How does a small protein grip a surface that is partly greasy, partly charged and partly bare backbone? This site on a bacterial DUF3293 domain-containing protein poses that problem. Its helices present tyrosine and leucine alongside lysines and a glutamate, while a neighbouring loop exposes its main chain. A binder has to cover the nonpolar parts while compensating the polar ones for the water they lose.

The target's sequence is: MIDKKLWRAYAQIRFHFSALPLKAEFAVITAWNPRSLRLSDNENRQKNQHLQQYLIGYDWVEFLVGGEDFCWYEESFAVCMPLIEAKKLAMKFDQNAIYYVINDELTLHACVGEQRLHLGSLSEKRK

The starting design, a helical minibinder of 72 residues, is: SRVEELKAEFRELIRGASEAEAFRLAVQFNRRVFQEFLADLDQASPEERRRIYDDMDEFFDFLFERFSGRPQ

Folding the sequences together gives this model.
Amino acid sequence: MIDKKLWRAYAQIRFHFSALPLKAEFAVITAWNPRSLRLSDNENRQKNQHLQQYLIGYDWVEFLVGGEDFCWYEESFAVCMPLIEAKKLAMKFDQNAIYYVINDELTLHACVGEQRLHLGSLSEKRK
Amino acid sequence: SRVEELKAEFRELIRGASEAEAFRLAVQFNRRVFQEFLADLDQASPEERRRIYDDMDEFFDFLFERFSGRPQ
């Protein structure tokens, strides 16, 4: 189970993006800040370059995921990949949780176990 | 090893292929192999998971090394 404070932080986010993936069902994943330990932007971008290599052949676009005021954010991928596969890929990059979108309905999913939280509409969380 | 078997299979798959066709085949092959690694991870202990991750990175590096420097 993810720590209660950390889970709450994952639930209180906004999204910035200029495009959506081609399908209405997609995951939002990142390699930034593994284990929720803050790294430099350069280190995080290098880890995302590694993650991006696994997305070759998938339809994806860039998202930013950040706090309400975007004082912090993580560069992320919105990728048309099934939920279970996306969770396992995110686990490889030491992520605790991912977001999943189905027809604009946004859900937060722990990578390990069944912990999840419906967050409402992705469109309403767009920054 | 399984990674060496997969490397050998891919080399045979692209024998005689153009560069464009080889890349297309590499993408499809990687998706198939990725599913195999994911299935292995379902049953993996923490130690086995680390080994599988290393195998995934080794195979991916092998598969796309010859295409490095190409626009993605």

All structures and outcomes here are computed, and none has been confirmed by experiment. Each variant is made from the best design so far, called the template, and compared with it. Mutations are always in the binder.

What happens with A26G, which removes a methyl group from helix 2 where the alanine has no lasting contact with the target? The variant is predicted to bind more tightly and becomes the template. The glycine has no lasting contact either, so the contacts do not explain the gain.

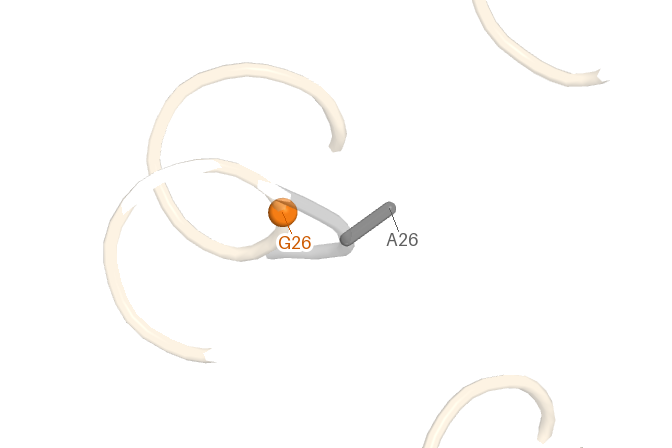
A26G has no target residue near enough to draw; close-ups show the old side chain in gray, the new one in orange and target residues in blue. In every panel, a dashed line is a polar contact in that particular model; the text follows the consensus of the predictions, so the two can differ.

The binder's F23, also in helix 2, rests against the target's I56, so what does F23L do? The modelled interaction gets much weaker, and the binder can no longer be placed reliably. Leucine is still hydrophobic, but it may lack the reach and broad face of the ring.

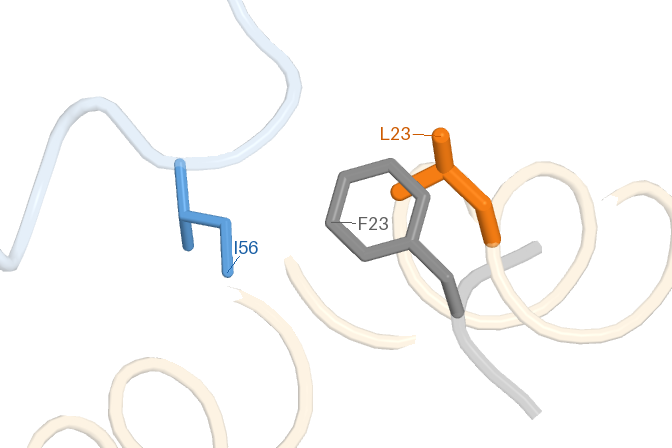
F23L is shown beside the target's I56.

How does L38W fare, putting tryptophan where a leucine lies against the target's E85 and K88? It is predicted to be very harmful, leaving no clear binding arrangement. Leucine probably fits along the carbon stems of these charged residues in a way that a bulky indole cannot.

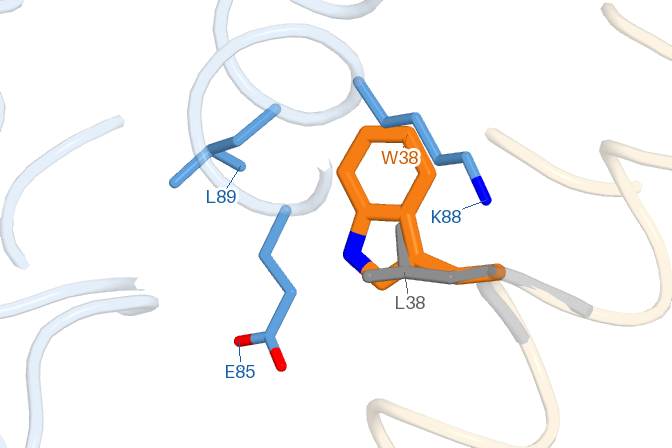
L38W is overlaid on the template's pose, with target residues E85, K88 and L89.

In helix 3, the binder's D57 hydrogen-bonds to the target's H50 and Y54 and forms a salt bridge with its K92. What follows from D57N? This variant is predicted to bind far more weakly, and its placement is uncertain. Asparagine is about the same size, which points to the lost charge and altered hydrogen bonding as likely causes.

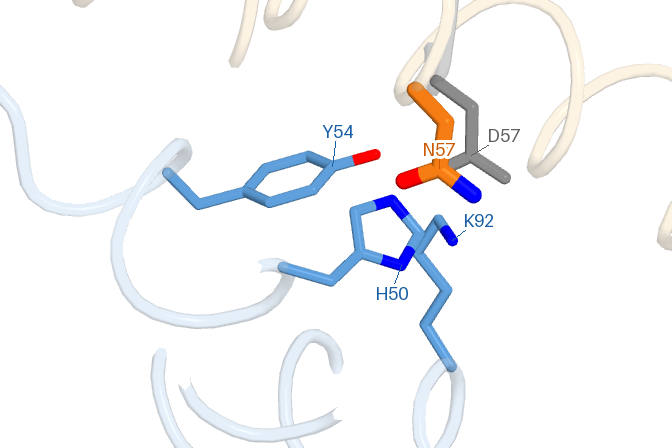
D57N is laid onto the template's pose near the target's H50, Y54 and K92.

What about F23N, which exchanges the ring touching the target's I56 for a small amide? The mutation is predicted to be very harmful, and no dependable complex emerges. With leucine and asparagine both falling short, this position seems to favor a large nonpolar side chain.

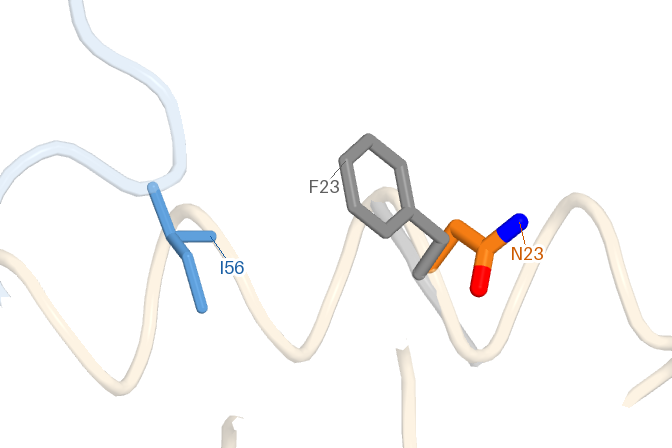
F23N appears on the template's pose next to the target's I56.

The binder's D61 only grazes the target's Q53. What comes of lengthening it by one carbon with D61E? The modelled interaction gets stronger, and the mutation joins A26G in the template. E61 now lies against Q53, plausibly thanks to its longer reach. Elsewhere, the binder's N30 trades a hydrogen bond to the backbone of the target's I56 for packing against that residue.

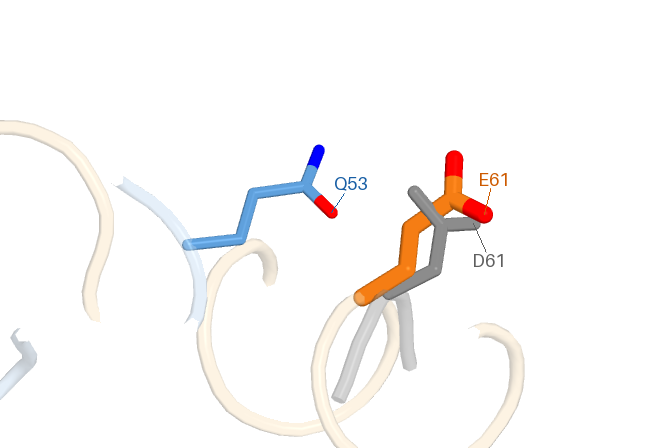
D61E is shown with the target's Q53.

How do Y53K and F64W act together, replacing a tyrosine that touches the target's K92 and a phenylalanine that touches its Q53? Predicted binding is much weaker, with no settled position for the binder. The new lysine may repel K92, or the tryptophan may crowd its surroundings, but the effects cannot be separated.

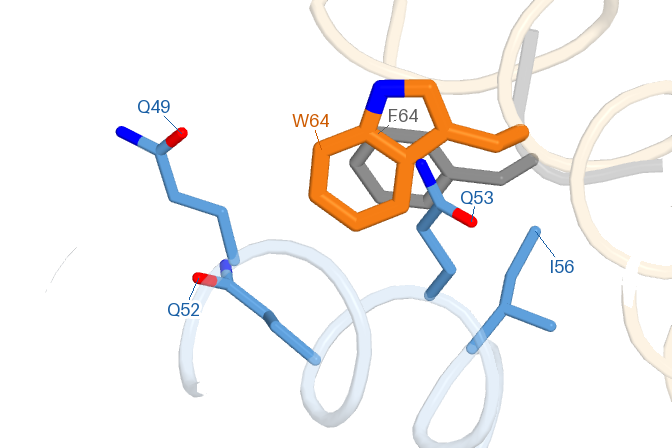
F64W is overlaid on the template's pose among target residues Q49, Q52, Q53 and I56.

What if L38Q, at the leucine against the target's E85 and K88, is paired with Y53E, at the tyrosine against its K92? The pair is predicted to be very harmful, and the complex is poorly defined. Glutamate could in principle attract K92, but both mutations give up nonpolar surface, and either loss might be responsible.

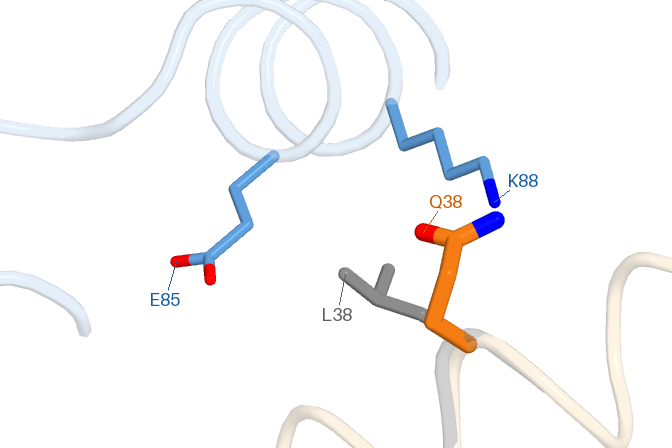
L38Q is placed on the template's pose beside the target's E85 and K88.

The binder's V27 sits against the target's G57, and the binder's F64 against the target's Q53. What is the effect of V27R with F64A? The variant is predicted to bind much more tightly, and both mutations enter the template. R27 contacts the target's I56 and G57 and hydrogen-bonds to the I56 backbone, while A64 still touches Q53. The binder's N30 and R31 gain packing against G57, and its F67 loses contact with I56. A closer hold on the loop is a plausible reason, though neither mutation can be credited alone.

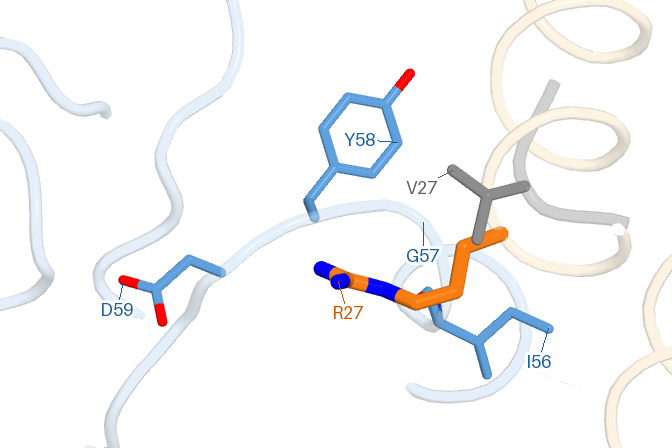
V27R is shown with target residues I56, G57, Y58 and D59.

The binder's R31 now hydrogen-bonds to the backbone of the target's G57 and lies against G57 and Y58. What does R31D do when combined with Y53R, at the tyrosine touching the target's K92? The modelled interaction becomes far weaker, with no trustworthy docking. Aspartate cannot donate arginine's hydrogen bond, and R53 would bring positive charge near K92, so either could be at fault.

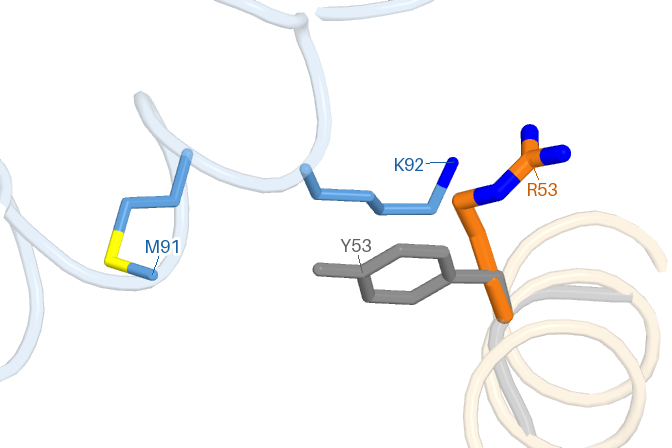
Y53R is superimposed on the template's pose with the target's M91 and K92.

What happens when D42W puts an aromatic side chain in place of the aspartate that forms a salt bridge with the target's K88? It is predicted to be very harmful, and the binding mode becomes unclear. Tryptophan can stack against lysine, but here that apparently does not replace the charge pair.

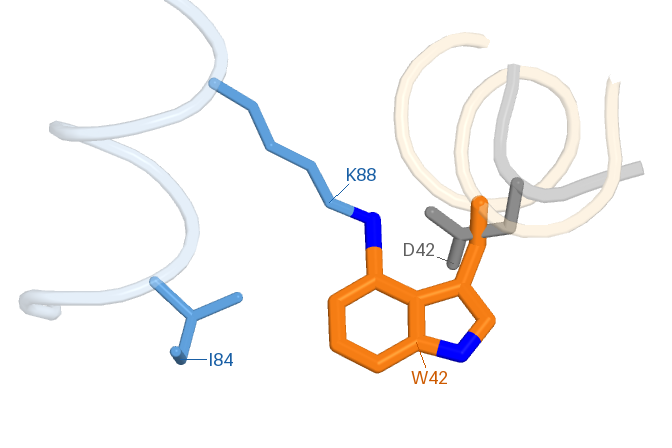
D42W is drawn with the target's I84 and K88.

How does R31D fare alongside E61R, changing the arginine on the target's G57 and Y58 and the glutamate on its Q53? The variant is predicted to bind much more weakly and has no reliable placement. The two reversals leave net charge unchanged, which suggests that local interactions matter, although the blame cannot be assigned to one.

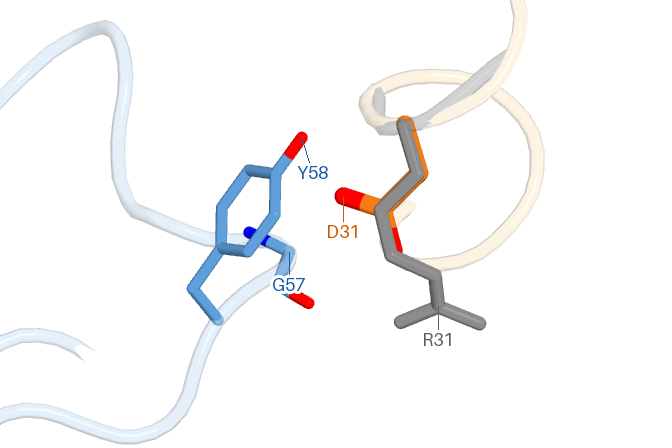
R31D is overlaid on the template's pose by the target's G57 and Y58.

The binder's F60 leans on the target's Y54, so what does an added hydroxyl, F60Y, bring? The modelled interaction gets much weaker. Y60 touches the target's Q53 as well as Y54, but the binder's R27 and R31 lose their hydrogen bonds to the loop backbone. Its N30 swaps packing against the target's G57 for a hydrogen bond to the I56 backbone. Accommodating the hydroxyl may shift the binder along the loop.

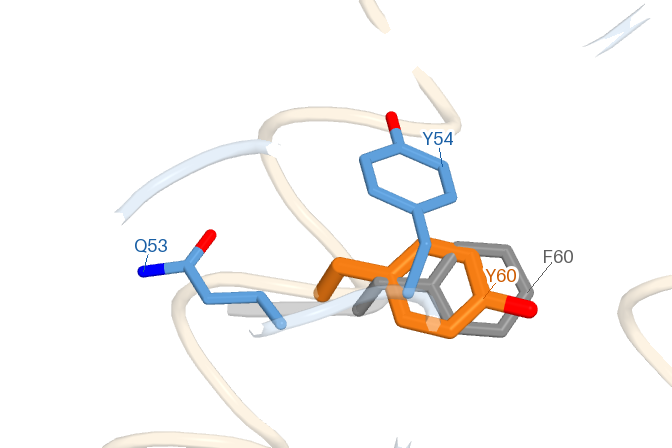
F60Y is shown next to the target's Q53 and Y54.

What of R27P, at the arginine that covers the target's I56 and G57 and bonds to the I56 backbone? It is predicted to be very harmful. Proline keeps only the G57 contact, the binder's N30 again shifts from G57 to the I56 backbone, and its E61 leaves the target's Q53. Proline cannot donate the hydrogen bond and may also distort helix 2.

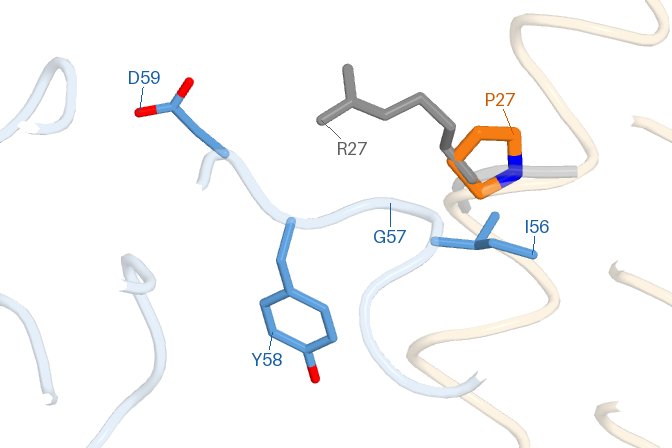
R27P appears with the target's I56, G57, Y58 and D59.

The binder's M56 touches the target's Y54 and K92, while the binder's A64 touches the target's Q53. What do M56V and A64N do together? Binding is predicted to be far weaker, and the docking is unresolved. Valine is shorter than methionine and less suited to a helix, and asparagine adds polar bulk, so both could contribute.

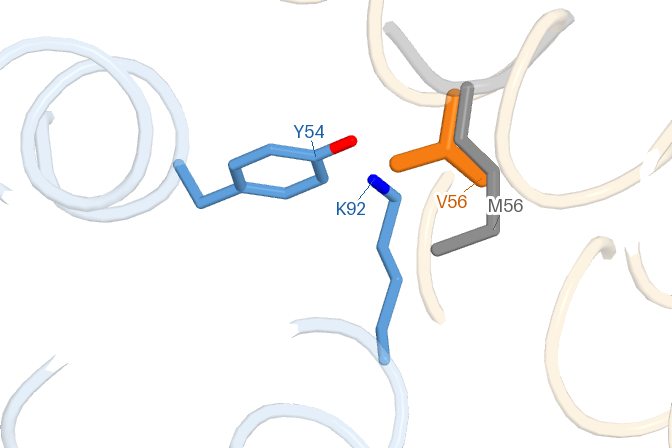
M56V is laid onto the template's pose with target residues Y54 and K92.

What does N30Y do, setting a ring where asparagine meets the target's G57? The modelled interaction weakens greatly. Yet Y30 hydrogen-bonds to the backbone of the target's Y54 and contacts its Y54, I56, G57 and Y58. The binder's F67 regains I56, while its E61 loses the target's Q53. These contacts do not readily explain the result, and they show that touching more of the target need not improve a design.

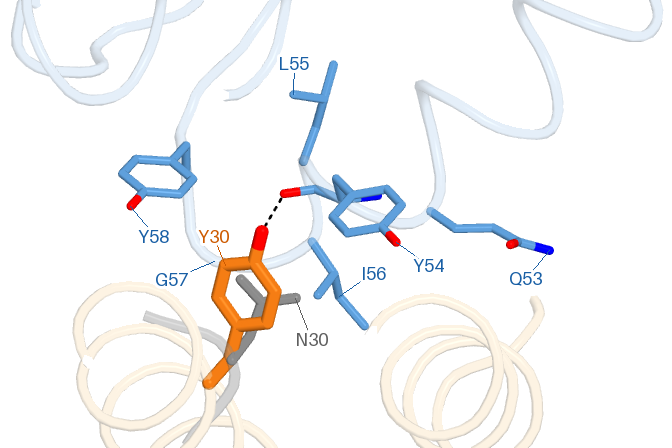
N30Y is shown among target residues Q53 through Y58.

The binder's F34 nestles against the target's Y54, M81 and L89. How does F34H fare with A64Q, at the alanine beside the target's Q53? The combination is predicted to be very harmful, with no convincing bound arrangement. Polar histidine probably suits this greasy patch poorly, though the glutamine may share responsibility.

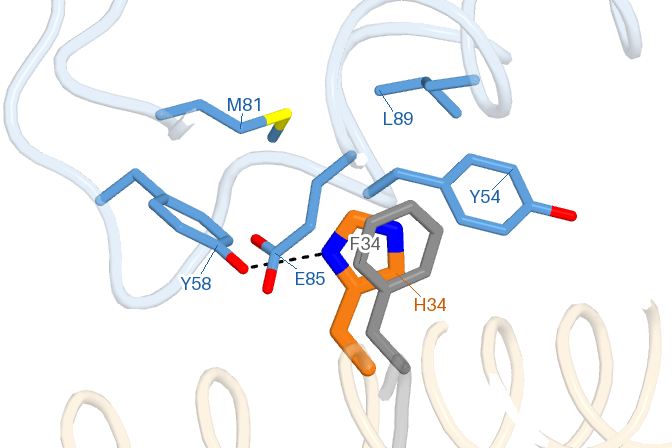
F34H is drawn with the target's Y54, Y58, M81, E85 and L89.

And what if F34W enlarges that same ring while R31A trims the arginine on the target's G57 and Y58? This variant is predicted to bind far more weakly, and where it sits is uncertain. The indole may overfill the patch, the missing arginine may loosen the hold on the loop, or both.

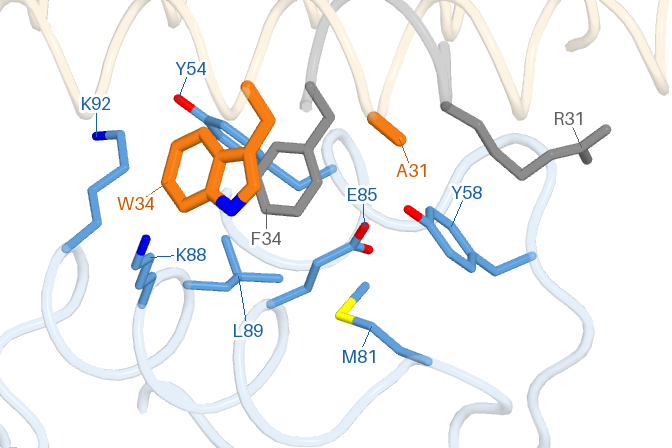
F34W and R31A appear with target residues including Y54, Y58, M81 and L89.

What does F60W do at the phenylalanine resting on the target's Y54? The modelled interaction gets much weaker, and no well-defined complex results. Together with F60Y, this suggests a space that suits a plain phenyl ring and tolerates little extra bulk or polarity.

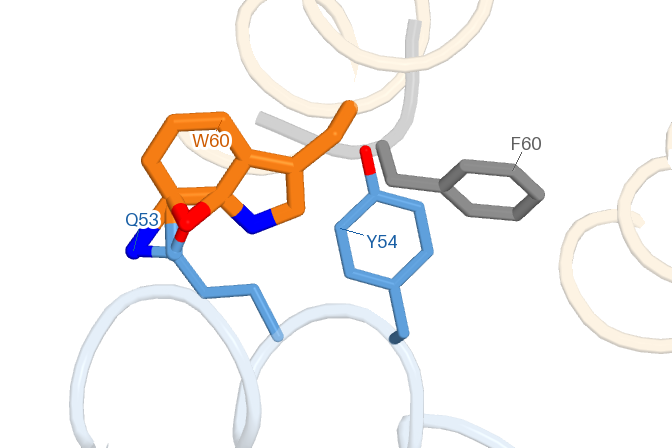
F60W is shown beside the target's Q53 and Y54.

The best design overall carries A26G, V27R, D61E and F64A. It is predicted to bind much more tightly than the start, and its interface is modelled with confidence.

Its sequence is: SRVEELKAEFRELIRGASEAEAFRLGRQFNRRVFQEFLADLDQASPEERRRIYDDMDEFFEFLAERFSGRPQ

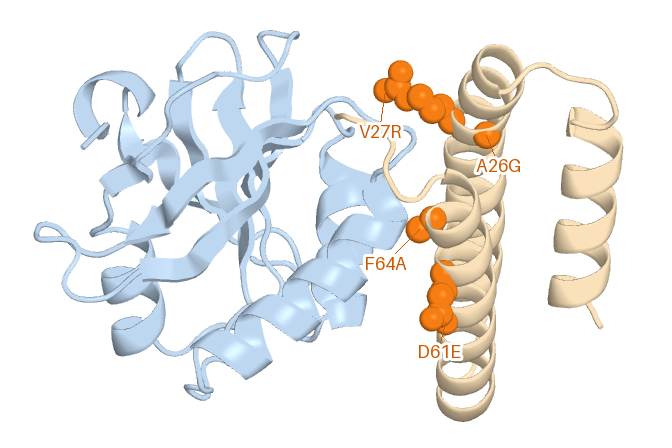
The whole final complex shows the target in pale blue and the binder in pale orange, with side chains that differ from the start as orange spheres.

The predictions favor a nonpolar centre of well-matched shapes: binder F34 against the target's Y54, M81 and L89, with binder M56 and F60 also meeting Y54. Beside it, binder L38 lies along the target's E85 and K88, and binder Y53 along its K92. Both lysines get acidic partners, binder D42 for K88 and binder D57 for K92, and D57 also hydrogen-bonds to the target's H50 and Y54. Binder Q35 bonds to the target's E85, though no variant tests it.

At the target's I56 and G57, the predictions favor long hydrogen-bond donors that reach the backbone, namely arginines at binder positions 27 and 31. Facing the target's Q53, they favor glutamate at 61 and accept alanine at 64, whose effect is not separated from that of R27. They also prefer phenylalanine at binder position 23 and, for unclear reasons, glycine at 26.

The changes to avoid, by these predictions, are removing the binder's negative charges at 42 or 57, shrinking 23, putting proline at 27, and adding aromatic bulk at 30, 38 or 60. Keeping binder R31, F34, Y53 and M56 also looks prudent, although that evidence comes only from paired mutations.